Designing a minibinder against a Linum LOB domain protein

The target is a LOB domain-containing protein from Linum, the flax genus, and the sequence here may be just one domain of it.

Target: MAMHGSARCALCQWRKADECPADCHFRPHFPAGSQAFEKIRRVYGGNVVEITYGALPFPEQQARLAFLALEREADARIENPVMGSLGTVAVLEEQIRRLREQLASVEQKLALFQQQVALLRQQHLHPNNNL

The site is mostly helical, with greasy stretches on either side of a charged patch. Our binder is a three-helix protein of 69 residues.

Starting design: SKEILKSIKKDAEKYLKLLEKALKNNPLINLFFNIFDGDDDDDDDDDKREKLKIYIEAYKILIFVLDKI

Co-folded model of the target and the binder:
Amino acid sequence: MAMHGSARCALCQWRKADECPADCHFRPHFPAGSQAFEKIRRVYGGNVVEITYGALPFPEQQARLAFLALEREADARIENPVMGSLGTVAVLEEQIRRLREQLASVEQKLALFQQQVALLRQQHLHPNNNL
Amino acid sequence: SKEILKSIKKDAEKYLKLLEKALKNNPLINLFFNIFDGDDDDDDDDDKREKLKIYIEAYKILIFVLDKI
């Protein structure tokens, strides 16, 4: 791809910089028009990208994955503004709770049925015992 | 602000525990991707497992960074 006349990366545009640096660390991750950057900016602010990058001990190896997680957290917060990714956890935990309740109900019905069968077997073995 | 970063870290830590639990349990992998990723019925179980490993590593890196700030 020819880079002549390329727009500033999304982060440099947000910062209102005149141009990207020649070795811009953010252009590979957040090119112009990046929806990933816009989501992170909207939810957390654009400074979070810079702060995250600056704290990475090995940014060239780690930045893509760190930004992937940050984008997913922003996505989750957009989908559930109150709970974010905790909403995902809560939904699964609620489904597990409901399944456990259904299992307990079935086990209780089975136990009552087994008790009824045992009583009928005792009545069959000892007729007139109830008199 | 530091409050935003703490919020991201708290959310990410709870979600990482879910991802790690899903990696250990194949039925949970499919449930997770069907409910929350919502696509790609053509992905096989090995592809979903590899995506999950990538997400786990990504979250570990993010949490590590947020701990340092």
């Amino acid at each position: 791809m020819a880079m002549h006349g390329s727009a500033r990366c999304a982060l440099c545009q947000w910062r209102k910089a005149d141009e990207c640096p020649a070795d811009c660390h953010f252009r590979p991750h957040f090119p112009a028009g990046s929806q990933a950057f816009e989501k992170i900016r909207r939810v957390y602010g654009g400074n979070v990208v810079e702060i995250t990058y600056g704290a990475l001990p090995f940014p060239e190896q780690q930045a893509r994955l760190a930004f992937l997680a940050l984008e997913r957290e922003a996505d989750a917060r957009i989908e559930n503004p109150v709970m974010g990714s905790l909403g995902t956890v809560a939904v699964l935990e609620e489904q597990i709770r409901r399944l456990r309740e259904q299992l307990a109900s079935v086990e209780q019905k089975l136990a009552l049925f087994q008790q009824q069968v045992a009583l009928l077997r005792q009545q069959h073995l000892h007729p007139n015992n109830n008199l | 602000s530091k409050e935003i970063l703490k919020s991201i870290k708290k959310d990410a830590e709870k979600y990482l525990k879910l991802l790690e639990k899903a990696l250990k349990n194949n039925p949970l992998i499919n449930l997770f991707f069907n409910i929350f990723d919502g696509d790609d019925d053509d992905d096989d179980d090995d592809d979903k497992r590899e995506k999950l490993k990538i997400y786990i590593e990504a979250y570990k890196i993010l949490i590590f960074v947020l701990d340092k700030i």

Binder helix 1 runs from the target's Tyr44 to its Leu92, where helix 2 also rests. Helix 3 lies along the target's Leu65, Ala66 and Ala69, beside the charged Arg72 and Glu73. All structures and binding changes here are computed predictions, not measurements. Each trial makes two swaps in the working design, the best binder so far.

Q: In trial 1, suppose we change leucine 31 to isoleucine and isoleucine 61 to aspartate. Is that an upgrade?

A: No, it is a large predicted downgrade. Binder Leu31 rests on target Leu92, and binder Ile61 on target Gln62, Leu65 and Ala66. The variant cannot be placed reliably, so its contacts are unknown. Burying aspartate's charge on a largely greasy surface is a plausible cost. We keep the starting design.

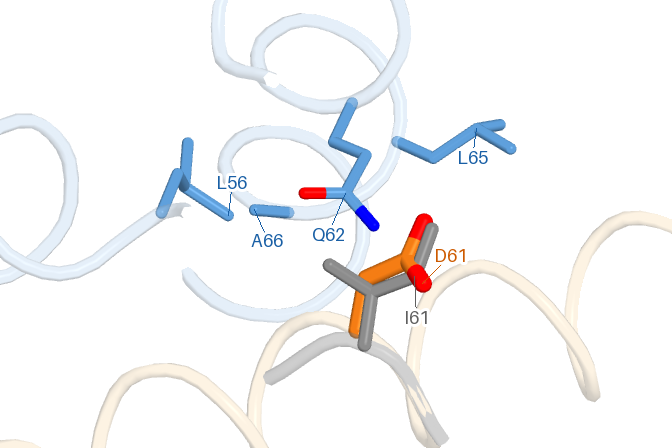
Isoleucine 61 to aspartate on the starting pose, with the old side chain gray, the new one orange, and target Gln62, Leu65 and Ala66 blue. Each close-up shows one of several predicted models, with close polar atoms joined by dashes; the discussion ignores those that don't recur across predictions.

Q: For trial 2, imagine changing isoleucine 8 to proline and isoleucine 61 to leucine. How does affinity compare?

A: Predicted affinity is far lower, and we drop both swaps. Binder Leu61 keeps isoleucine's partners, while Pro8 holds target Tyr44 but loses Leu70. Proline also lacks the backbone hydrogen a helix needs for bonding, making it the likelier culprit.

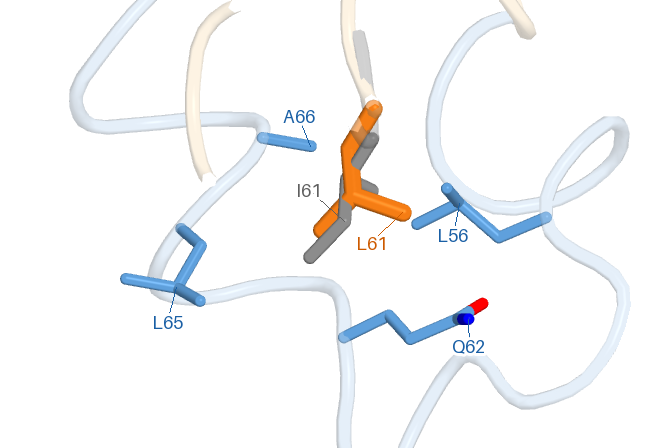
Isoleucine 61 to leucine, beside target Gln62, Leu65 and Ala66.

Q: Does trial 3, tyrosine 15 to asparagine with aspartate 37 to tryptophan, raise, lower or preserve binding?

A: It roughly preserves predicted binding, so the working design stands. Binder residue 15 trades packing against target Ser85 and Thr88 for hydrogen bonds to Glu73 and Ser85 and contact with Leu86. Binder Trp37 only grazes target Arg72, where aspartate forms a salt bridge. Gains and losses may cancel.

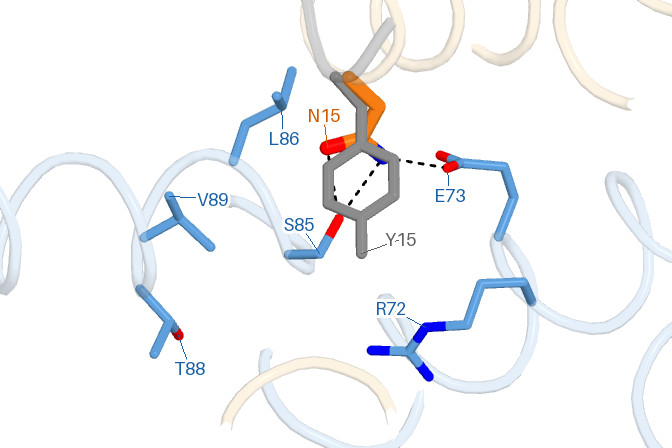
Tyrosine 15 to asparagine, with target Glu73, Ser85, Leu86 and Thr88.

Q: Is binding gained or reduced in trial 4, with leucine 5 to phenylalanine and phenylalanine 32 to tyrosine?

A: Gained, by prediction, and both swaps enter the working design. Binder Leu5 touches target Val48, whereas Phe5 reaches Ile51 too. Binder residue 32 goes from brushing target Leu92 to having no consistent partner. Wider greasy coverage by Phe5 is the likelier explanation, though neither swap is tested alone.

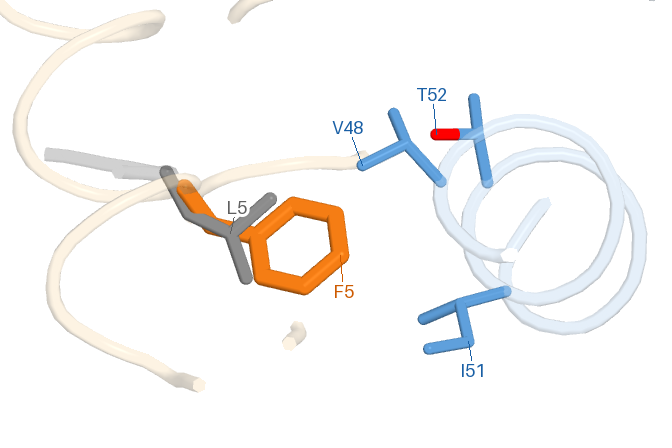
Leucine 5 to phenylalanine, near target Val48, Ile51 and Thr52.

Q: Would trial 5, aspartate 11 to tyrosine with isoleucine 35 to lysine, outcompete the working design?

A: Plausibly not; they are modelled as evenly matched, and we keep neither swap. Binder Asp11 forms a salt bridge with target Arg77 but sits near the negative Glu73. Tyr11 hydrogen-bonds to that arginine and leans on target Gly84 and Leu86, perhaps shedding attraction and repulsion together. Binder residue 35 moves from target Gln95 to Val91 and Leu92, which lysine's carbon stem can cover.

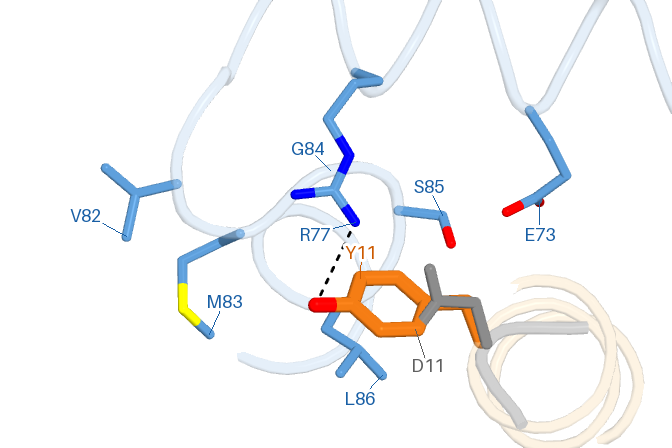
Aspartate 11 to tyrosine, among target Glu73, Arg77, Gly84 and Leu86.

Q: Suppose trial 6 takes leucine 18 to isoleucine and isoleucine 69 to tryptophan. An upgrade?

A: No, a predicted downgrade, which we discard. Binder residue 18 keeps target Val89 but loses Leu92, and binder residue 69 keeps target Ile51 but loses Ala55. Both remain hydrophobic, which suggests that shape matters as well as greasiness.

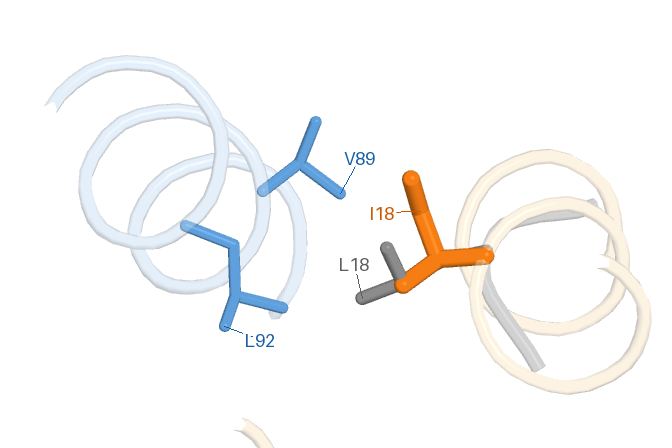
Leucine 18 to isoleucine, with target Val89 and Leu92.

Q: Imagine trial 7 differing only by aspartate 11 to proline and lysine 14 to phenylalanine. What happens to affinity?

A: Computed affinity is comparable, and the working design stays. Binder Pro11 gives up the bridge to target Arg77 and settles against Ser85 and Leu86. Binder Phe14 touches that same leucine, as lysine does. New helix 1 contacts with target Glu73 and Arg77 may offset proline's usual cost.

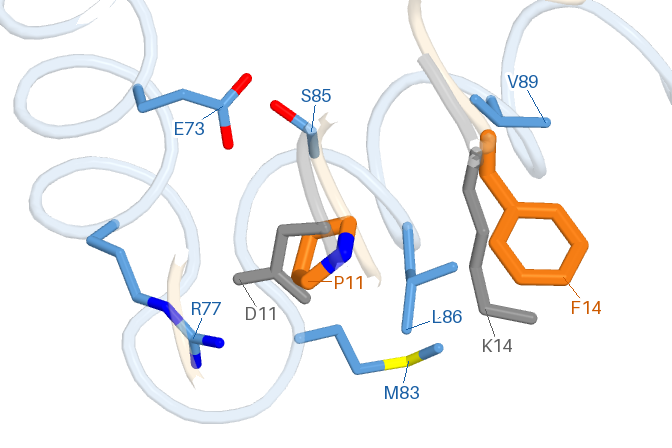
Aspartate 11 to proline and lysine 14 to phenylalanine, near target Arg77, Ser85 and Leu86.

Q: In trial 8, do lysine 14 to arginine and alanine 58 to methionine raise, lower or preserve binding?

A: They lower predicted binding and are dropped. Binder residue 14 still meets target Leu86. Binder residue 58 spreads from target Leu65 onto Leu68, Ala69 and Arg72, while binder Tyr55 loses target Leu68. Methionine may be crowding a useful neighbour, so more contact need not mean a better fit.

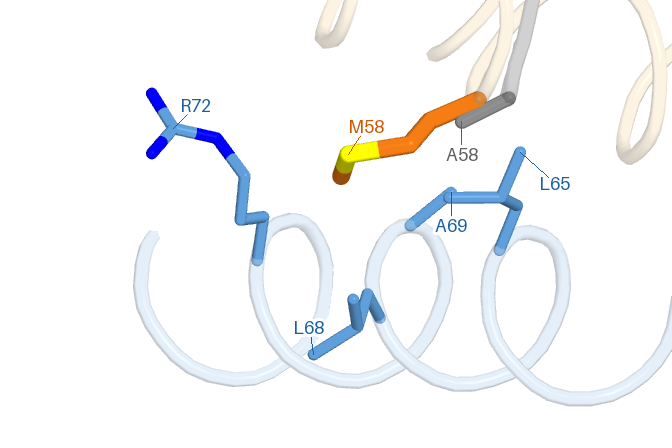
Alanine 58 to methionine, beside target Leu65, Leu68, Ala69 and Arg72.

Q: Trial 9 takes tyrosine 15 to aspartate and phenylalanine 36 to isoleucine. Is binding gained or reduced?

A: Neither; the prediction is about level, and we carry nothing forward. Binder residue 15 loses its hydrogen bond to target Arg72 and its contacts with Ser85 and Thr88, lying instead against Leu86 and the like-charged Glu73. Binder residue 36 leaves target Thr88 and Leu92 for Arg72. These contacts do not explain why the cost is so small.

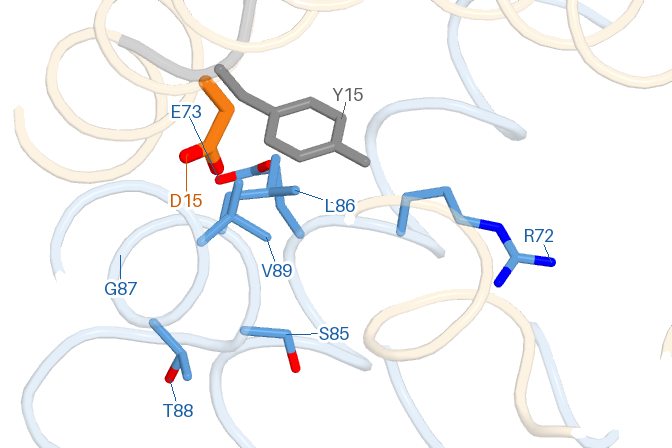
Tyrosine 15 to aspartate, with target Arg72, Glu73, Ser85 and Leu86.

Q: Would trial 10, glutamate 57 to aspartate with leucine 62 to valine, beat the working design to the target?

A: No, it is predicted to lose heavily, and we set it aside. The shorter binder Asp57 scarcely reaches target Leu65, on which glutamate rests. Binder Val62 keeps target Ala69 and adds Ala66. Such modest changes hardly explain the loss, but both new residues favor helices less and may unsettle helix 3.

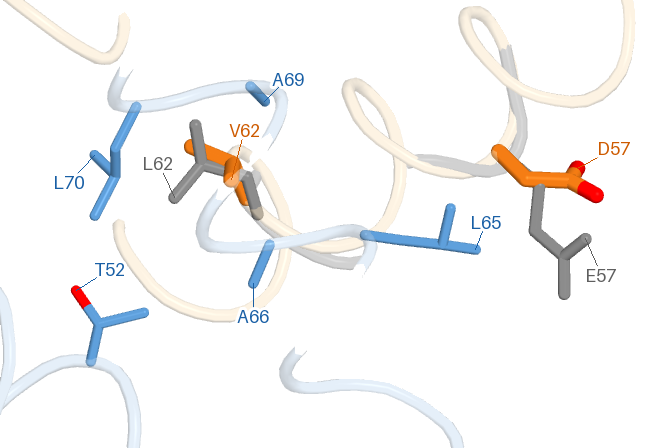
Leucine 62 to valine and glutamate 57 to aspartate, near target Leu65, Ala66 and Ala69.

Q: Suppose trial 11 changes aspartate 11 to asparagine and phenylalanine 36 to valine. Is that an upgrade?

A: Yes, a predicted upgrade, and both swaps join the working design. Binder Asn11 gives up the bridge to target Arg77, escapes repulsion from Glu73, hydrogen-bonds to the backbone of Met83 and touches Leu86. Binder Val36 largely withdraws from target Thr88 and Leu92, while binder Tyr32 moves onto that leucine. The neutral amide, the repacking or both may be responsible.

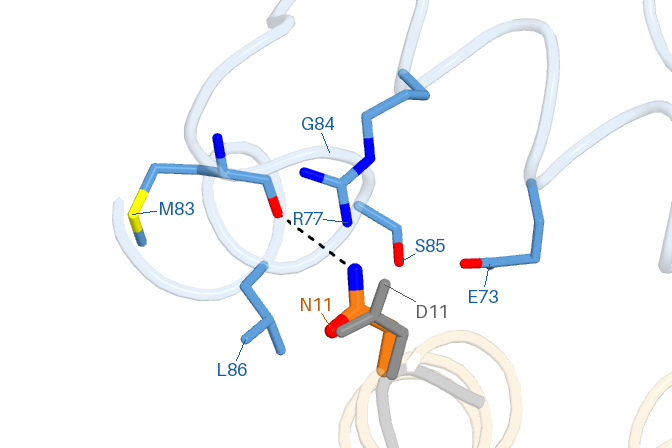
Aspartate 11 to asparagine, among target Glu73, Arg77, Met83 and Leu86.

Q: For trial 12, imagine asparagine 11 to lysine and tyrosine 15 to serine. How does affinity compare?

A: Modelled affinity is lower, so neither stays. Binder Lys11 loses the bond to target Met83 and puts positive charge beside Arg77. Binder Ser15 bonds to target Glu73 but abandons Ser85, Thr88 and Val89. The binder shifts, and its Leu18 loses its packing. Repulsion and the missing ring could both contribute.

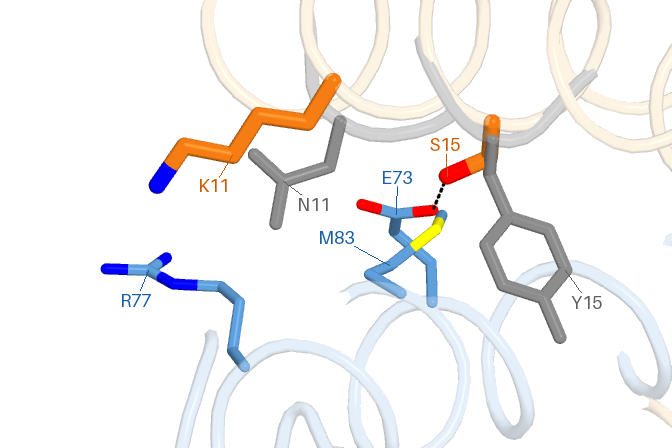
Asparagine 11 to lysine and tyrosine 15 to serine, with the old binder overlaid on the new pose, near target Glu73, Arg77 and Met83.

Q: Does trial 13, phenylalanine 5 to leucine with asparagine 11 to valine, raise, lower or preserve binding?

A: It lowers computed binding, and we decline it. Binder Leu5 here still reaches target Val48 and Ile51, so that reach is not unique to phenylalanine. Binder Val11 keeps target Leu86, but its side chain cannot hydrogen-bond to Met83. That missing bond may matter, as may the smaller residue 5.

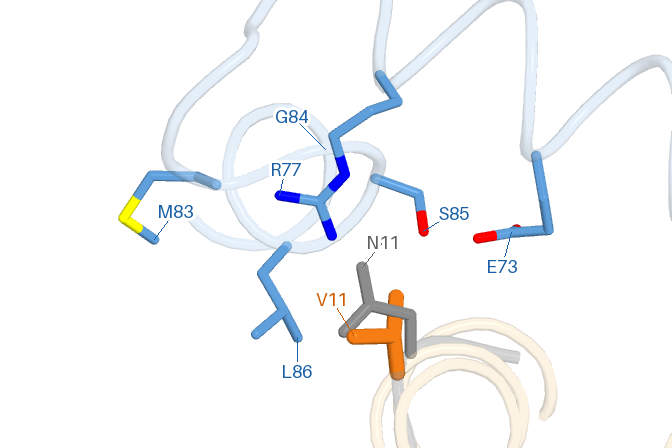
Asparagine 11 to valine, beside target Met83 and Leu86.

Q: Is binding gained or reduced in trial 14, with tyrosine 15 to tryptophan and tyrosine 59 to tryptophan?

A: Sharply reduced, in the prediction, so both tyrosines stay. Binder Trp15 bonds to target Ser85 and keeps Val89 but loses Thr88. Binder Trp59 keeps target Ala69 and the bond to Glu73, while its packing moves from Glu73 to Arg72. Binder Tyr32 loses its bond to that arginine. The larger rings may fit this region poorly.

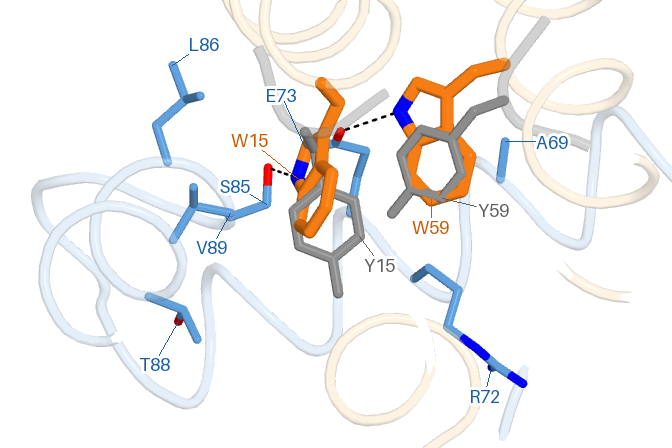
Tyrosines 15 and 59 to tryptophan, with target Ala69, Arg72, Glu73, Ser85 and Thr88.

Q: Would trial 15, leucine 28 to tyrosine with tyrosine 59 to lysine, outcompete the working design?

A: No, it is expected to lose by a wide margin, and we drop it. Binder Leu28 covers target Ile96, while binder Tyr59 lies on target Ala69 and bonds to Glu73. No dependable arrangement emerges for the variant. Lysine might pair with the glutamate, but perhaps cannot replace the ring's packing.

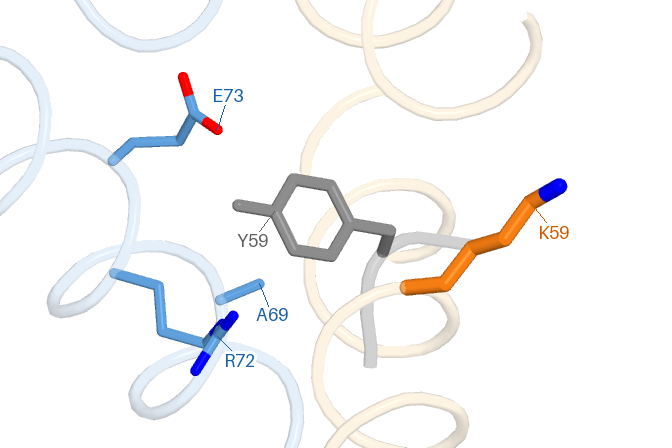
Tyrosine 59 to lysine on the working design's pose, near target Ala69, Arg72 and Glu73.

Q: Suppose trial 16 changes tyrosine 15 to asparagine and leucine 18 to methionine. An upgrade?

A: No, a computed downgrade, and neither is kept. The binder shifts: its residue 15 leaves target Ser85, Thr88 and Val89 to bond with Glu73, and its residue 18 leaves target Val89 and Leu92 for Leu86. Binder Asn11 loses its hold too. Since Asn15 is tolerated in trial 3, methionine or the changed surroundings may make the difference.

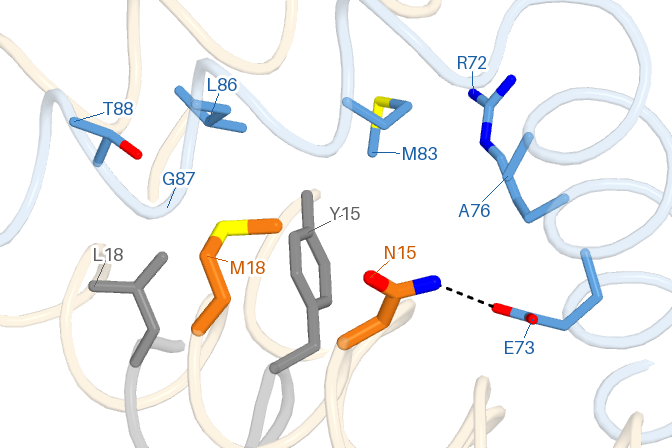
Tyrosine 15 to asparagine and leucine 18 to methionine, among target Glu73, Leu86 and Thr88.

Q: For trial 17, picture leucine 18 to tyrosine and isoleucine 35 to arginine. Where does affinity land?

A: Lower, by prediction, so the working design stands. Binder Tyr18 retains target Val89 and Leu92, and binder Arg35 retains target Val91 and Leu92 while adding a salt bridge to Glu79. However, binder Tyr32 loses target Leu92. Bulkier, more polar groups may suit this greasy patch less well.

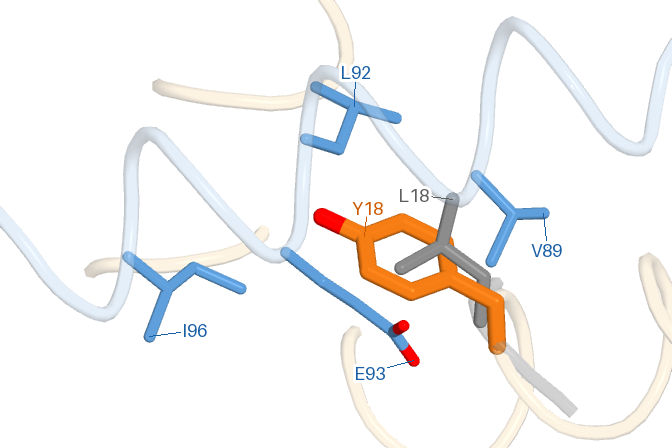
Leucine 18 to tyrosine, beside target Val89, Leu92, Glu93 and Ile96.

Q: Would trial 18, isoleucine 54 to phenylalanine with alanine 58 to leucine, outcompete the working design?

A: No, its predicted binding is far weaker, and we keep neither swap. Binder residue 54 goes from grazing target Leu65 to resting on it, and binder residue 58 extends from there to target Leu68 and Ala69. Meanwhile, helix 1 loses contacts with target Ile51 and Leu70. Added bulk may disturb how the whole binder sits.

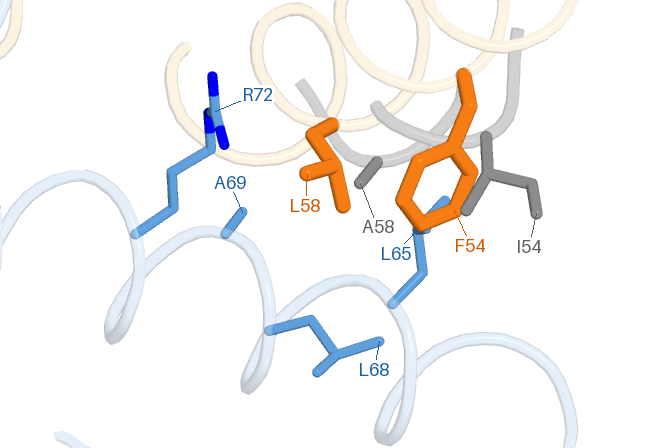
Alanine 58 to leucine and isoleucine 54 to phenylalanine, with target Leu65, Leu68, Ala69 and Arg72.

The best design comes from trial 11 and carries leucine 5 to phenylalanine, aspartate 11 to asparagine, phenylalanine 32 to tyrosine and phenylalanine 36 to valine. Its predicted binding is far better than the start's, and its interface is modelled with confidence.

Final design: SKEIFKSIKKNAEKYLKLLEKALKNNPLINLYFNIVDGDDDDDDDDDKREKLKIYIEAYKILIFVLDKI

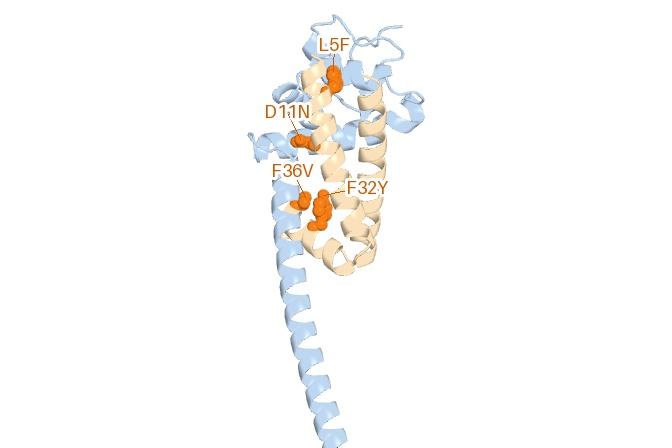
The final complex, with the target pale blue, the binder pale orange and side chains that differ from the start as orange spheres.

What does this target want? Because swaps come in pairs, each preference is an inference. The predictions favor hydrophobic cover at both ends of the site. Binder Phe5, Ile8 and Ile69 cover the region around target Tyr44, Val48 and Ile51, while binder Leu18, Leu28, Leu31, Tyr32 and Ile35 cover the stretch from target Val89 to Ile96. Between them, neutral hydrogen-bonding groups fare best: binder Asn11 at the backbone of target Met83, and binder Tyr59 at target Glu73. Binder Tyr15 is replaceable early on, but every later pair that changes it does worse.

Along target Leu65 to Ala69, the predictions favor a well-formed binder helix with a small Ala58 and aliphatic residues at 61 and 62. They disfavor pairs that put bulk at binder position 58, charge at 59 or 61, proline at 8 or lysine at 11, and every tested replacement of Leu18.